User: What surface does this minibinder cover on its target, an SH3 domain-containing protein from Streptomyces?

Target sequence: MNIERTAAKAAPGTTAAVLTLTLLGALFSSPAGAAPRQGDFTATGVKIHESYSTTSSARGHGNPGDGYTWMGGQANAEAVPCPDGSVKDHWTYIHNNRTGVEGYVSDCFIKEY

Starting binder: YEEEIEKLFNGLSAGRQTSYRMMEAARKAGDTELYNRMRSIYNRLGEAYDEVREIAKALKAAQ

Backbone model:
């Protein structure tokens, strides 16, 4: 009649729960849903523009290592010749993770991770 | 369709900017439930953005 007394209640679940918590904690912390889409600048001094055009005012600049968060964009905008010889007409609206500056950047000068 | 596509991009971009700001405010306040719900909205708007971008590409190619 004493089998149901297993220390499941008083046992802190420490032996099994500690191992389970450690594994579950790692799993929960890693894939807590998709992180905001992120990337970085591929050149120095990349202008971050007010609009999706090279003639609009620059709000600030981005450099490799700053990182950005993708917040929107515009397709079929002003075409920009890229350093690799391609031509791109998509502009990404970003948040510069180092400086907090937000604005449009030609896709020529960024890369999503 | 060019004008309407531009409006779609503007609306989606505004939605992502707003949801991102709400995510950050929720994170700072320790409101995990709101953070997760806004991150879901942010991600779903990103999926819609990607679809509109594919539509825009197809429409341009048809011209």
């Amino acid at each position: 009649m004493n089998i149901e007394r297993t220390a499941a209640k008083a046992a802190p679940g420490t032996t099994a729960a500690v191992l389970t918590l450690t594994l579950l904690g790692a799993l929960f912390s890693s894939p807590a849903g998709a992180a905001p889409r992120q990337g970085d600048f591929t050149a120095t001094g990349v202008k971050i523009h007010e609009s999706y055009s090279t003639t609009s005012s620059a709000r600030g600049h981005g450099n490799p290592g700053d990182g950005y968060t993708w917040m929107g964009g515009q397709a079929n905008a002003e075409a920009v010749p890229c350093p690799d010889g391609s031509v791109k007409d998509h502009w990404t609206y970003i948040h510069n993770n180092r400086t907090g500056v937000e604005g449009y950047v030609s896709d020529c000068f960024i890369k999503e991770y | 369709y060019e004008e309407e596509i531009e409006k779609l991009f503007n609306g989606l971009s505004a939605g992502r900017q707003t949801s991102y700001r709400m995510m950050e405010a929720a994170r700072k306040a320790g409101d995990t439930e709101l953070y997760n719900r806004m991150r879901s909205i942010y991600n779903r708007l990103g999926e819609a953005y990607d679809e509109v971008r594919e539509i825009a590409k197809a429409l341009k190619a048809a011209q």

Advisor: Its two helices cover a patch of strands and the loops beside them. The patch combines aromatic and methionine side chains with exposed backbone, and has charged residues around its rim. Every structure and outcome here is a computational prediction, and none comes from an assay.

User: I'm thinking about S13G for the binder. Is it worth it?

Advisor: Probably not; binding is predicted to fall. In the first helix, S13 rests against target G72 and hydrogen-bonds to the backbone of G73. Glycine only grazes target M71 and G72, and a new backbone hydrogen bond from binder A56 to target N76 apparently fails to compensate. The starting design remains the reference, the best so far against which each variant is judged.

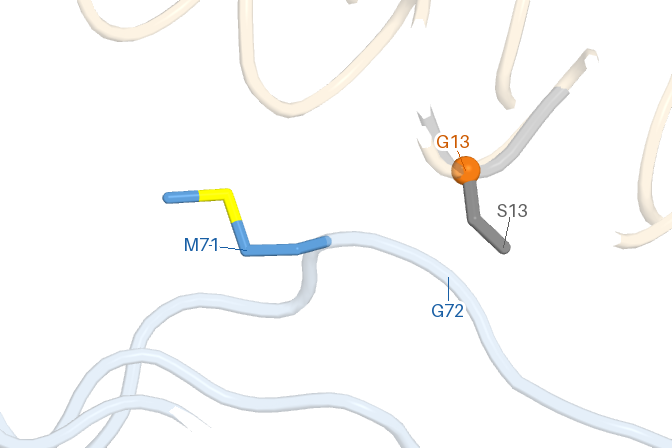
S13G near target M71 and G72, with the old binder overlaid on the new pose, the old side chain gray, the new residue orange and the target blue. Only one of the repeated predictions is pictured each time, with dashes for its possible hydrogen bonds; the description keeps to bonds found in a majority of the models.

User: What are Q17I and K60S together likely to do to binding?

Advisor: Likely diminish it, as modelled. Isoleucine keeps Q17's contacts with target M71 and Y93, but serine gives up the salt bridge from K60, in the second helix, to target D89. The binder shifts, gaining some contacts and losing others, including its E6 hydrogen bond to target Y52. Neither swap can be blamed alone.

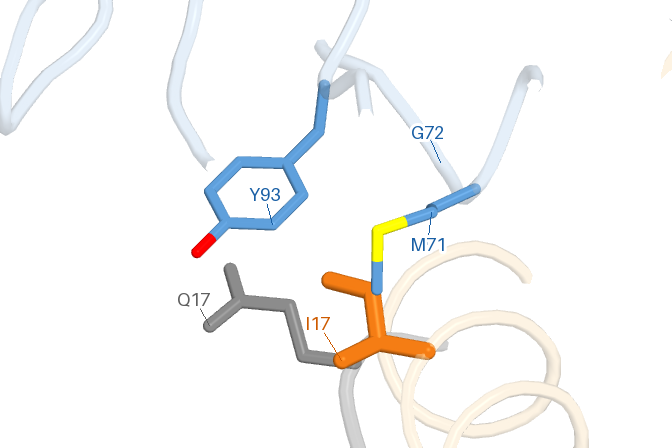
Q17I beside target M71, G72 and Y93.

User: Does K60T leave binding intact?

Advisor: No, it is predicted to impair binding severely. Threonine is short and uncharged, so it cannot replace the salt bridge to target D89, and the variant has no reliable placement on the target. That suggests the charge pair matters, though it doesn't explain why the variant with serine here suffers less.

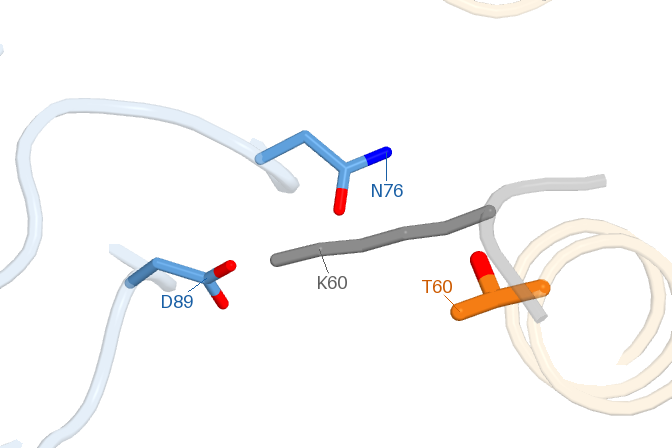
K60T with target N76 and D89.

User: Describe the change in predicted affinity resulting from R21I.

Advisor: Predicted affinity falls sharply. R21, in the first helix, forms a salt bridge with target E102. With isoleucine, no convincing bound arrangement emerges, plausibly because a short hydrocarbon offers nothing to that acidic partner.

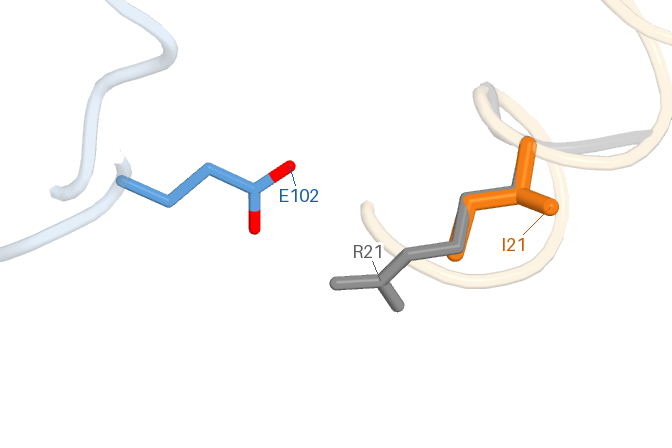
R21I overlaid on the reference pose, near target E102.

User: Would F9I help or hurt the interaction with the target?

Advisor: Hurt, and badly, according to the prediction. The ring of F9, in the first helix, lies against target Q74 and A75, while the isoleucine variant cannot be placed with confidence. A branched side chain probably covers this stretch less well than a broad, flat ring.

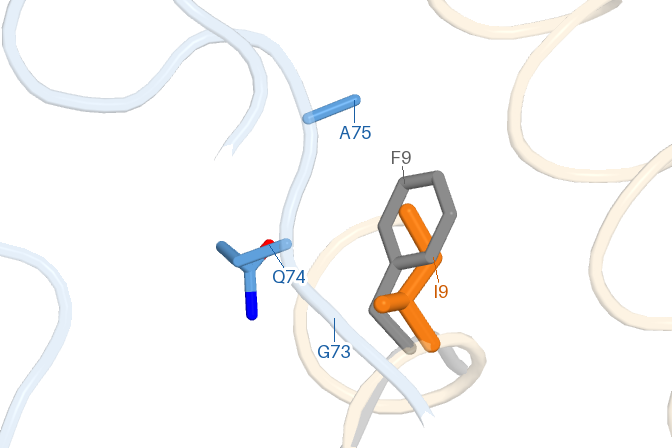
F9I overlaid on the reference pose, with target G73, Q74 and A75.

User: Is A56M worth making?

Advisor: Not for binding; no real change is expected. A56, in the second helix, just brushes target N76, and methionine only skims A75 and N76. Elsewhere, binder Q17 and Y20 gain contacts while E6, N10 and S13 lose some, so the changes may cancel. The reference keeps alanine.

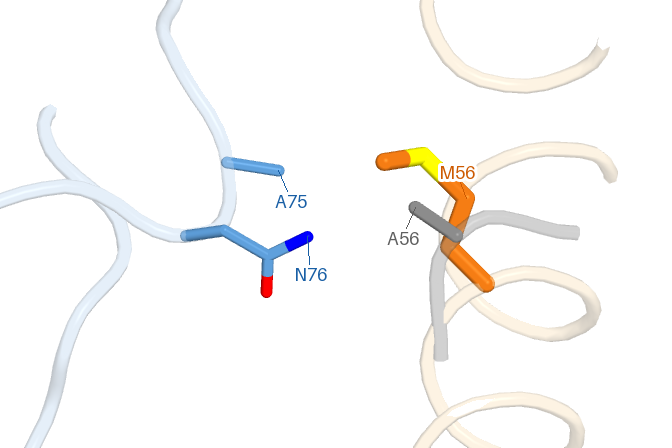
A56M next to target A75 and N76.

User: What's the likely effect of Y20R with A56K?

Advisor: Predicted binding is much weaker. Y20, in the first helix, covers target T69 and M71, whereas A56 hardly reaches the target. With both swaps the binder finds no dependable pose. Replacing a ring with a charge beside methionine could be costly, but the effect of the lysine cannot be separated out.

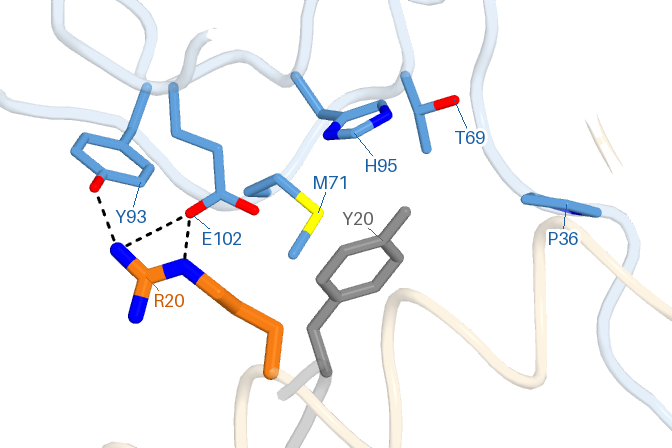
Y20R among target P36, T69, M71, Y93, H95 and E102.

User: Does binding survive R16K?

Advisor: Yes, and it is predicted to improve greatly. In the first helix, R16 lies against target W70 and M71 and hydrogen-bonds to the W70 backbone. Lysine keeps the packing without that bond. Binder N43 gains a hydrogen bond to the backbone of target A34, while binder Y49 loses one to target G73.

These contacts don't readily explain so large a gain, though lysine's smaller tip may fit more easily. This variant becomes the reference.

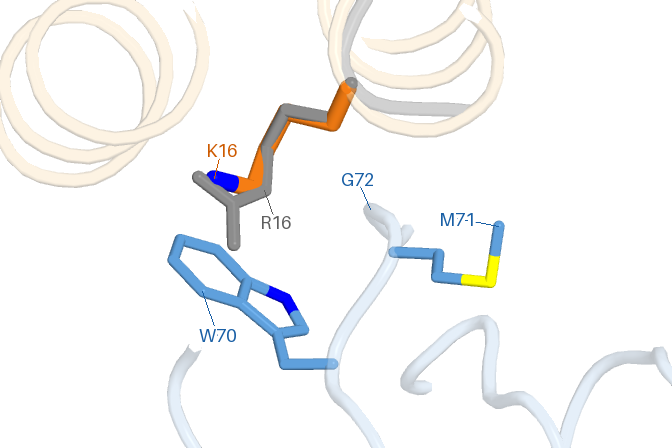
R16K against target W70, M71 and G72.

User: How does predicted affinity change with Y42I?

Advisor: Predicted affinity drops steeply. From the second helix, Y42 leans on target P36 and hydrogen-bonds to the backbones of R37 and W70, linking a loop to a strand. Isoleucine contacts target M71 instead, and the binder sits differently. It may lack the reach or shape to hold the proline.

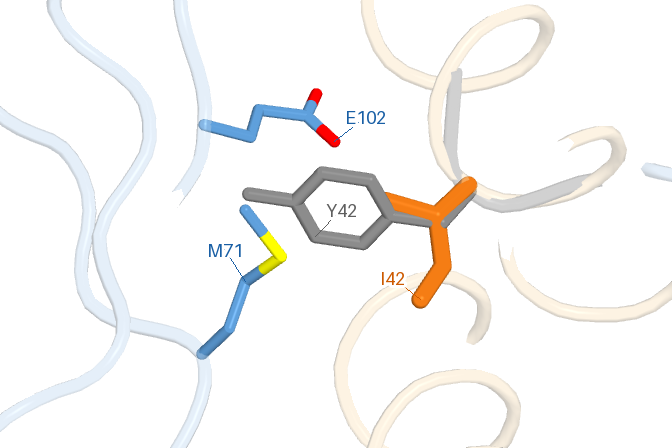
Y42I with target M71 and E102, the old binder overlaid on the new pose.

User: Would N10W help or hurt?

Advisor: It is expected to hurt a great deal. In the reference, N10 of the first helix only lightly touches target Y52, Q74 and Y104. Tryptophan leaves the binder's position uncertain, perhaps because light contact does not mean there is room for a large ring system.

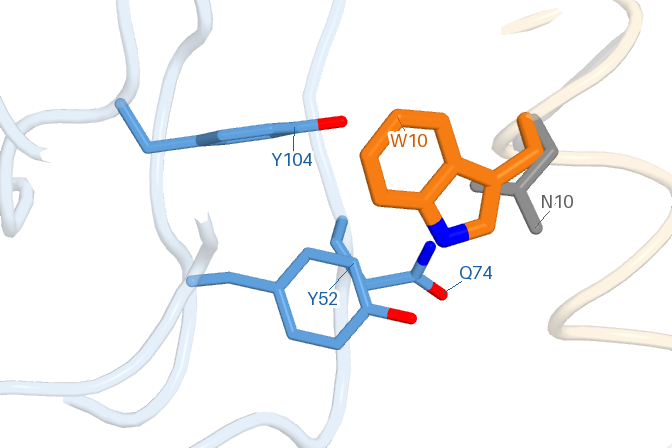
N10W overlaid on the reference pose, near target Y52, Q74 and Y104.

User: I'm considering F9K together with G46N. Worth it?

Advisor: Probably not; a large loss of binding is predicted. Lysine removes the ring that covers target Q74 and A75. Asparagine adds bulk where G46, in the second helix, passes close to target R37 and W70. No trustworthy pose results, and lost packing, crowding or both could be responsible.

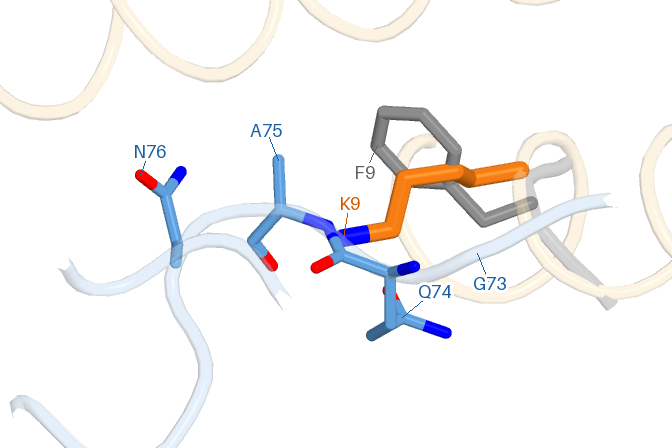
F9K overlaid on the reference pose, with target G73, Q74, A75 and N76.

User: What's R53Y likely to do to binding?

Advisor: It is expected to enhance it. R53, in the second helix, contacts target H90 and forms a salt bridge with D107. Tyrosine gives up the bridge but lies against both A75 and H90, which suggests that a ring suits this spot better than a charge.

Nearby, binder Y49 regains its hydrogen bond to target G73 while losing its packing against H90, and binder A56 and K60 pick up contacts with target N76. The reference now carries R16K and R53Y.

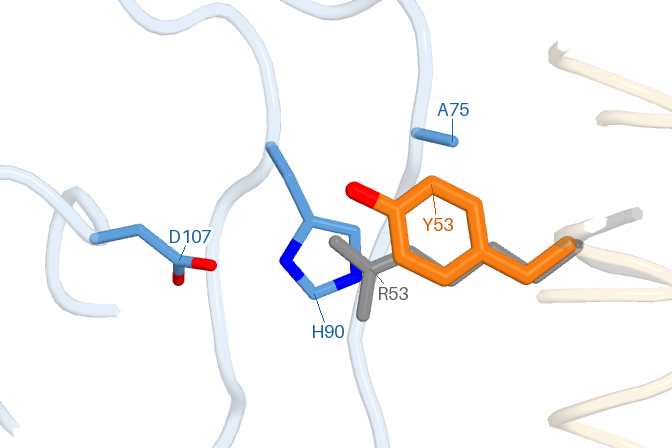
R53Y beside target A75, H90 and D107.

User: Does Q17A leave binding intact?

Advisor: Yes, predicted binding is essentially untouched. Glutamine contacts target M71 and Y93, and alanine keeps only M71. Binder S13 also stops packing against target G72. The longer side chain seems to add little here, but with no gain the reference retains Q17.

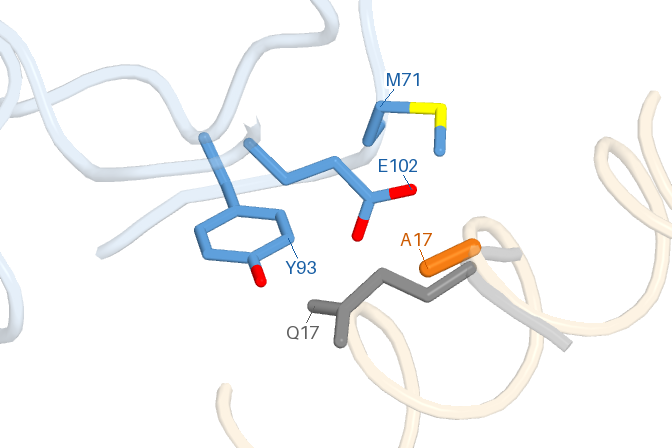
Q17A with target M71, Y93 and E102.

User: Describe what F9I does to predicted affinity in this reference.

Advisor: Predicted affinity falls. Where phenylalanine sits against target Q74 and A75, isoleucine merely grazes G73 through A75. Binder E6 and Y49 also lose hydrogen bonds to target Y52 and G73, respectively, despite gains elsewhere. The penalty is milder than in the starting design, possibly because the rest of the interface now compensates better.

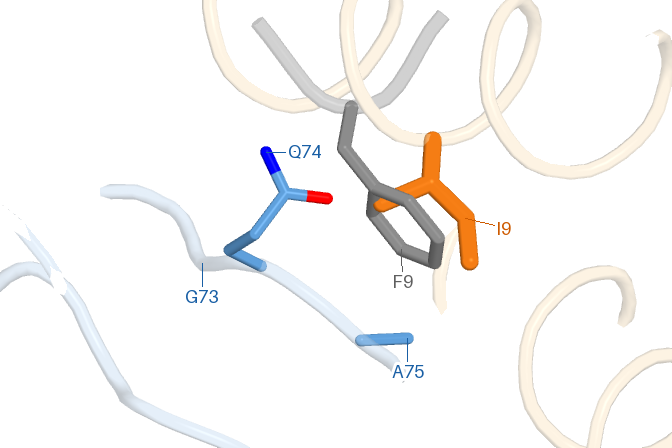
F9I beside target G73, Q74 and A75.

User: Would Y42M help or hurt the interaction?

Advisor: Neither, really, as modelled. Methionine loses tyrosine's hydrogen bond to the target W70 backbone, but keeps P36 and adds M71, while binder R39 also settles against that proline. Set beside the isoleucine variant, this suggests that reaching target P36 matters more than the hydrogen bond. Y42 stays in the reference.

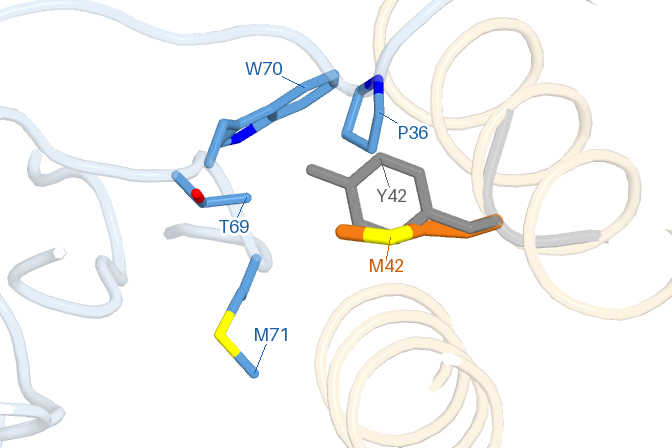
Y42M with target P36, T69, W70 and M71, the old binder overlaid on the new pose.

User: What about K16V plus R39L? Is that worth it?

Advisor: Probably, yes. A gain in binding is predicted. Valine preserves lysine's contacts with target W70 and M71. In the second helix, R39 touches target G33 and hydrogen-bonds to the backbones of G33 and A34, whereas leucine lies along A34, A35 and P36.

Binder Q17 and Y42 gain hydrogen bonds to the backbones of target M71 and R37, respectively, though some contacts with target G72 and N76 go. Both new side chains are nonpolar and meet nonpolar partners, which may explain the gain, but neither can take the credit alone. Both enter the reference.

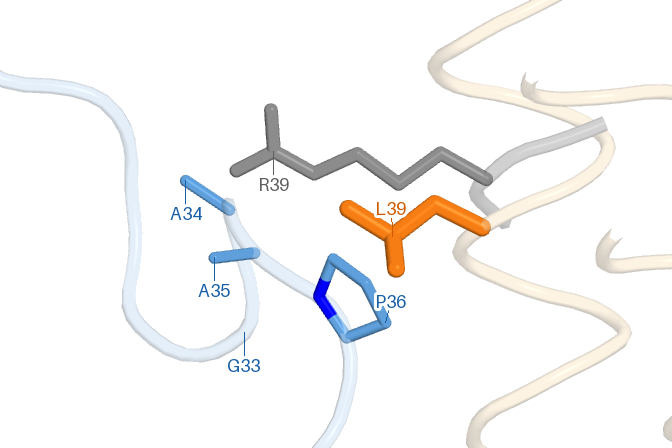
R39L along target G33, A34, A35 and P36.

User: What is L39I likely to do?

Advisor: Likely nothing to predicted binding. Isoleucine covers target A34, A35 and P36 just as leucine does, although binder Y42 loses its packing against target R37. This loop appears to accept either hydrophobic shape, and the reference keeps leucine.

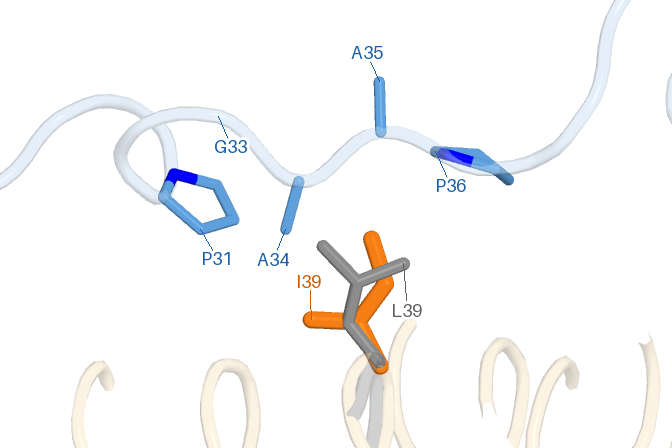
L39I near target P31, G33, A34, A35 and P36.

User: Which design is best overall, and what does this target want from a binder?

Advisor: The best carries R16V, R39L and R53Y relative to the start. It is predicted to bind far better, with a confidently modelled interface.

Its sequence: YEEEIEKLFNGLSAGVQTSYRMMEAARKAGDTELYNRMLSIYNRLGEAYDEVYEIAKALKAAQ

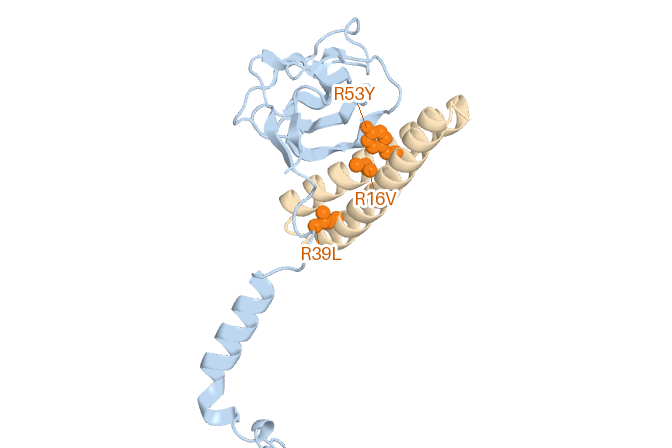
The whole final complex, with the target pale blue, the binder pale orange and the side chains that differ from the start as orange spheres.

The predictions favor covering the target strand from T69 to Q74 while hydrogen-bonding to its backbone. Binder S13 and Y49 supply such bonds, though Y49 is never varied. Aromatic rings are favored at binder positions 9 and 53, near target A75, and probably at 20, where the evidence comes from a paired swap.

At binder position 16, lysine is strongly preferred to arginine, and valine does better still when paired with leucine at 39. The target loop from A34 to P36 suits leucine or isoleucine at binder position 39, and tyrosine or methionine at 42. At the rim, the predictions favor keeping binder R21 and K60 opposite target E102 and D89, while the salt bridge to target D107 is dispensable. The binder tolerates alanine at 17 and methionine at 56 without benefit.

The predictions argue against removing those two rim charges from the binder, and against isoleucine at 9 or 42, glycine at 13 and tryptophan at 10.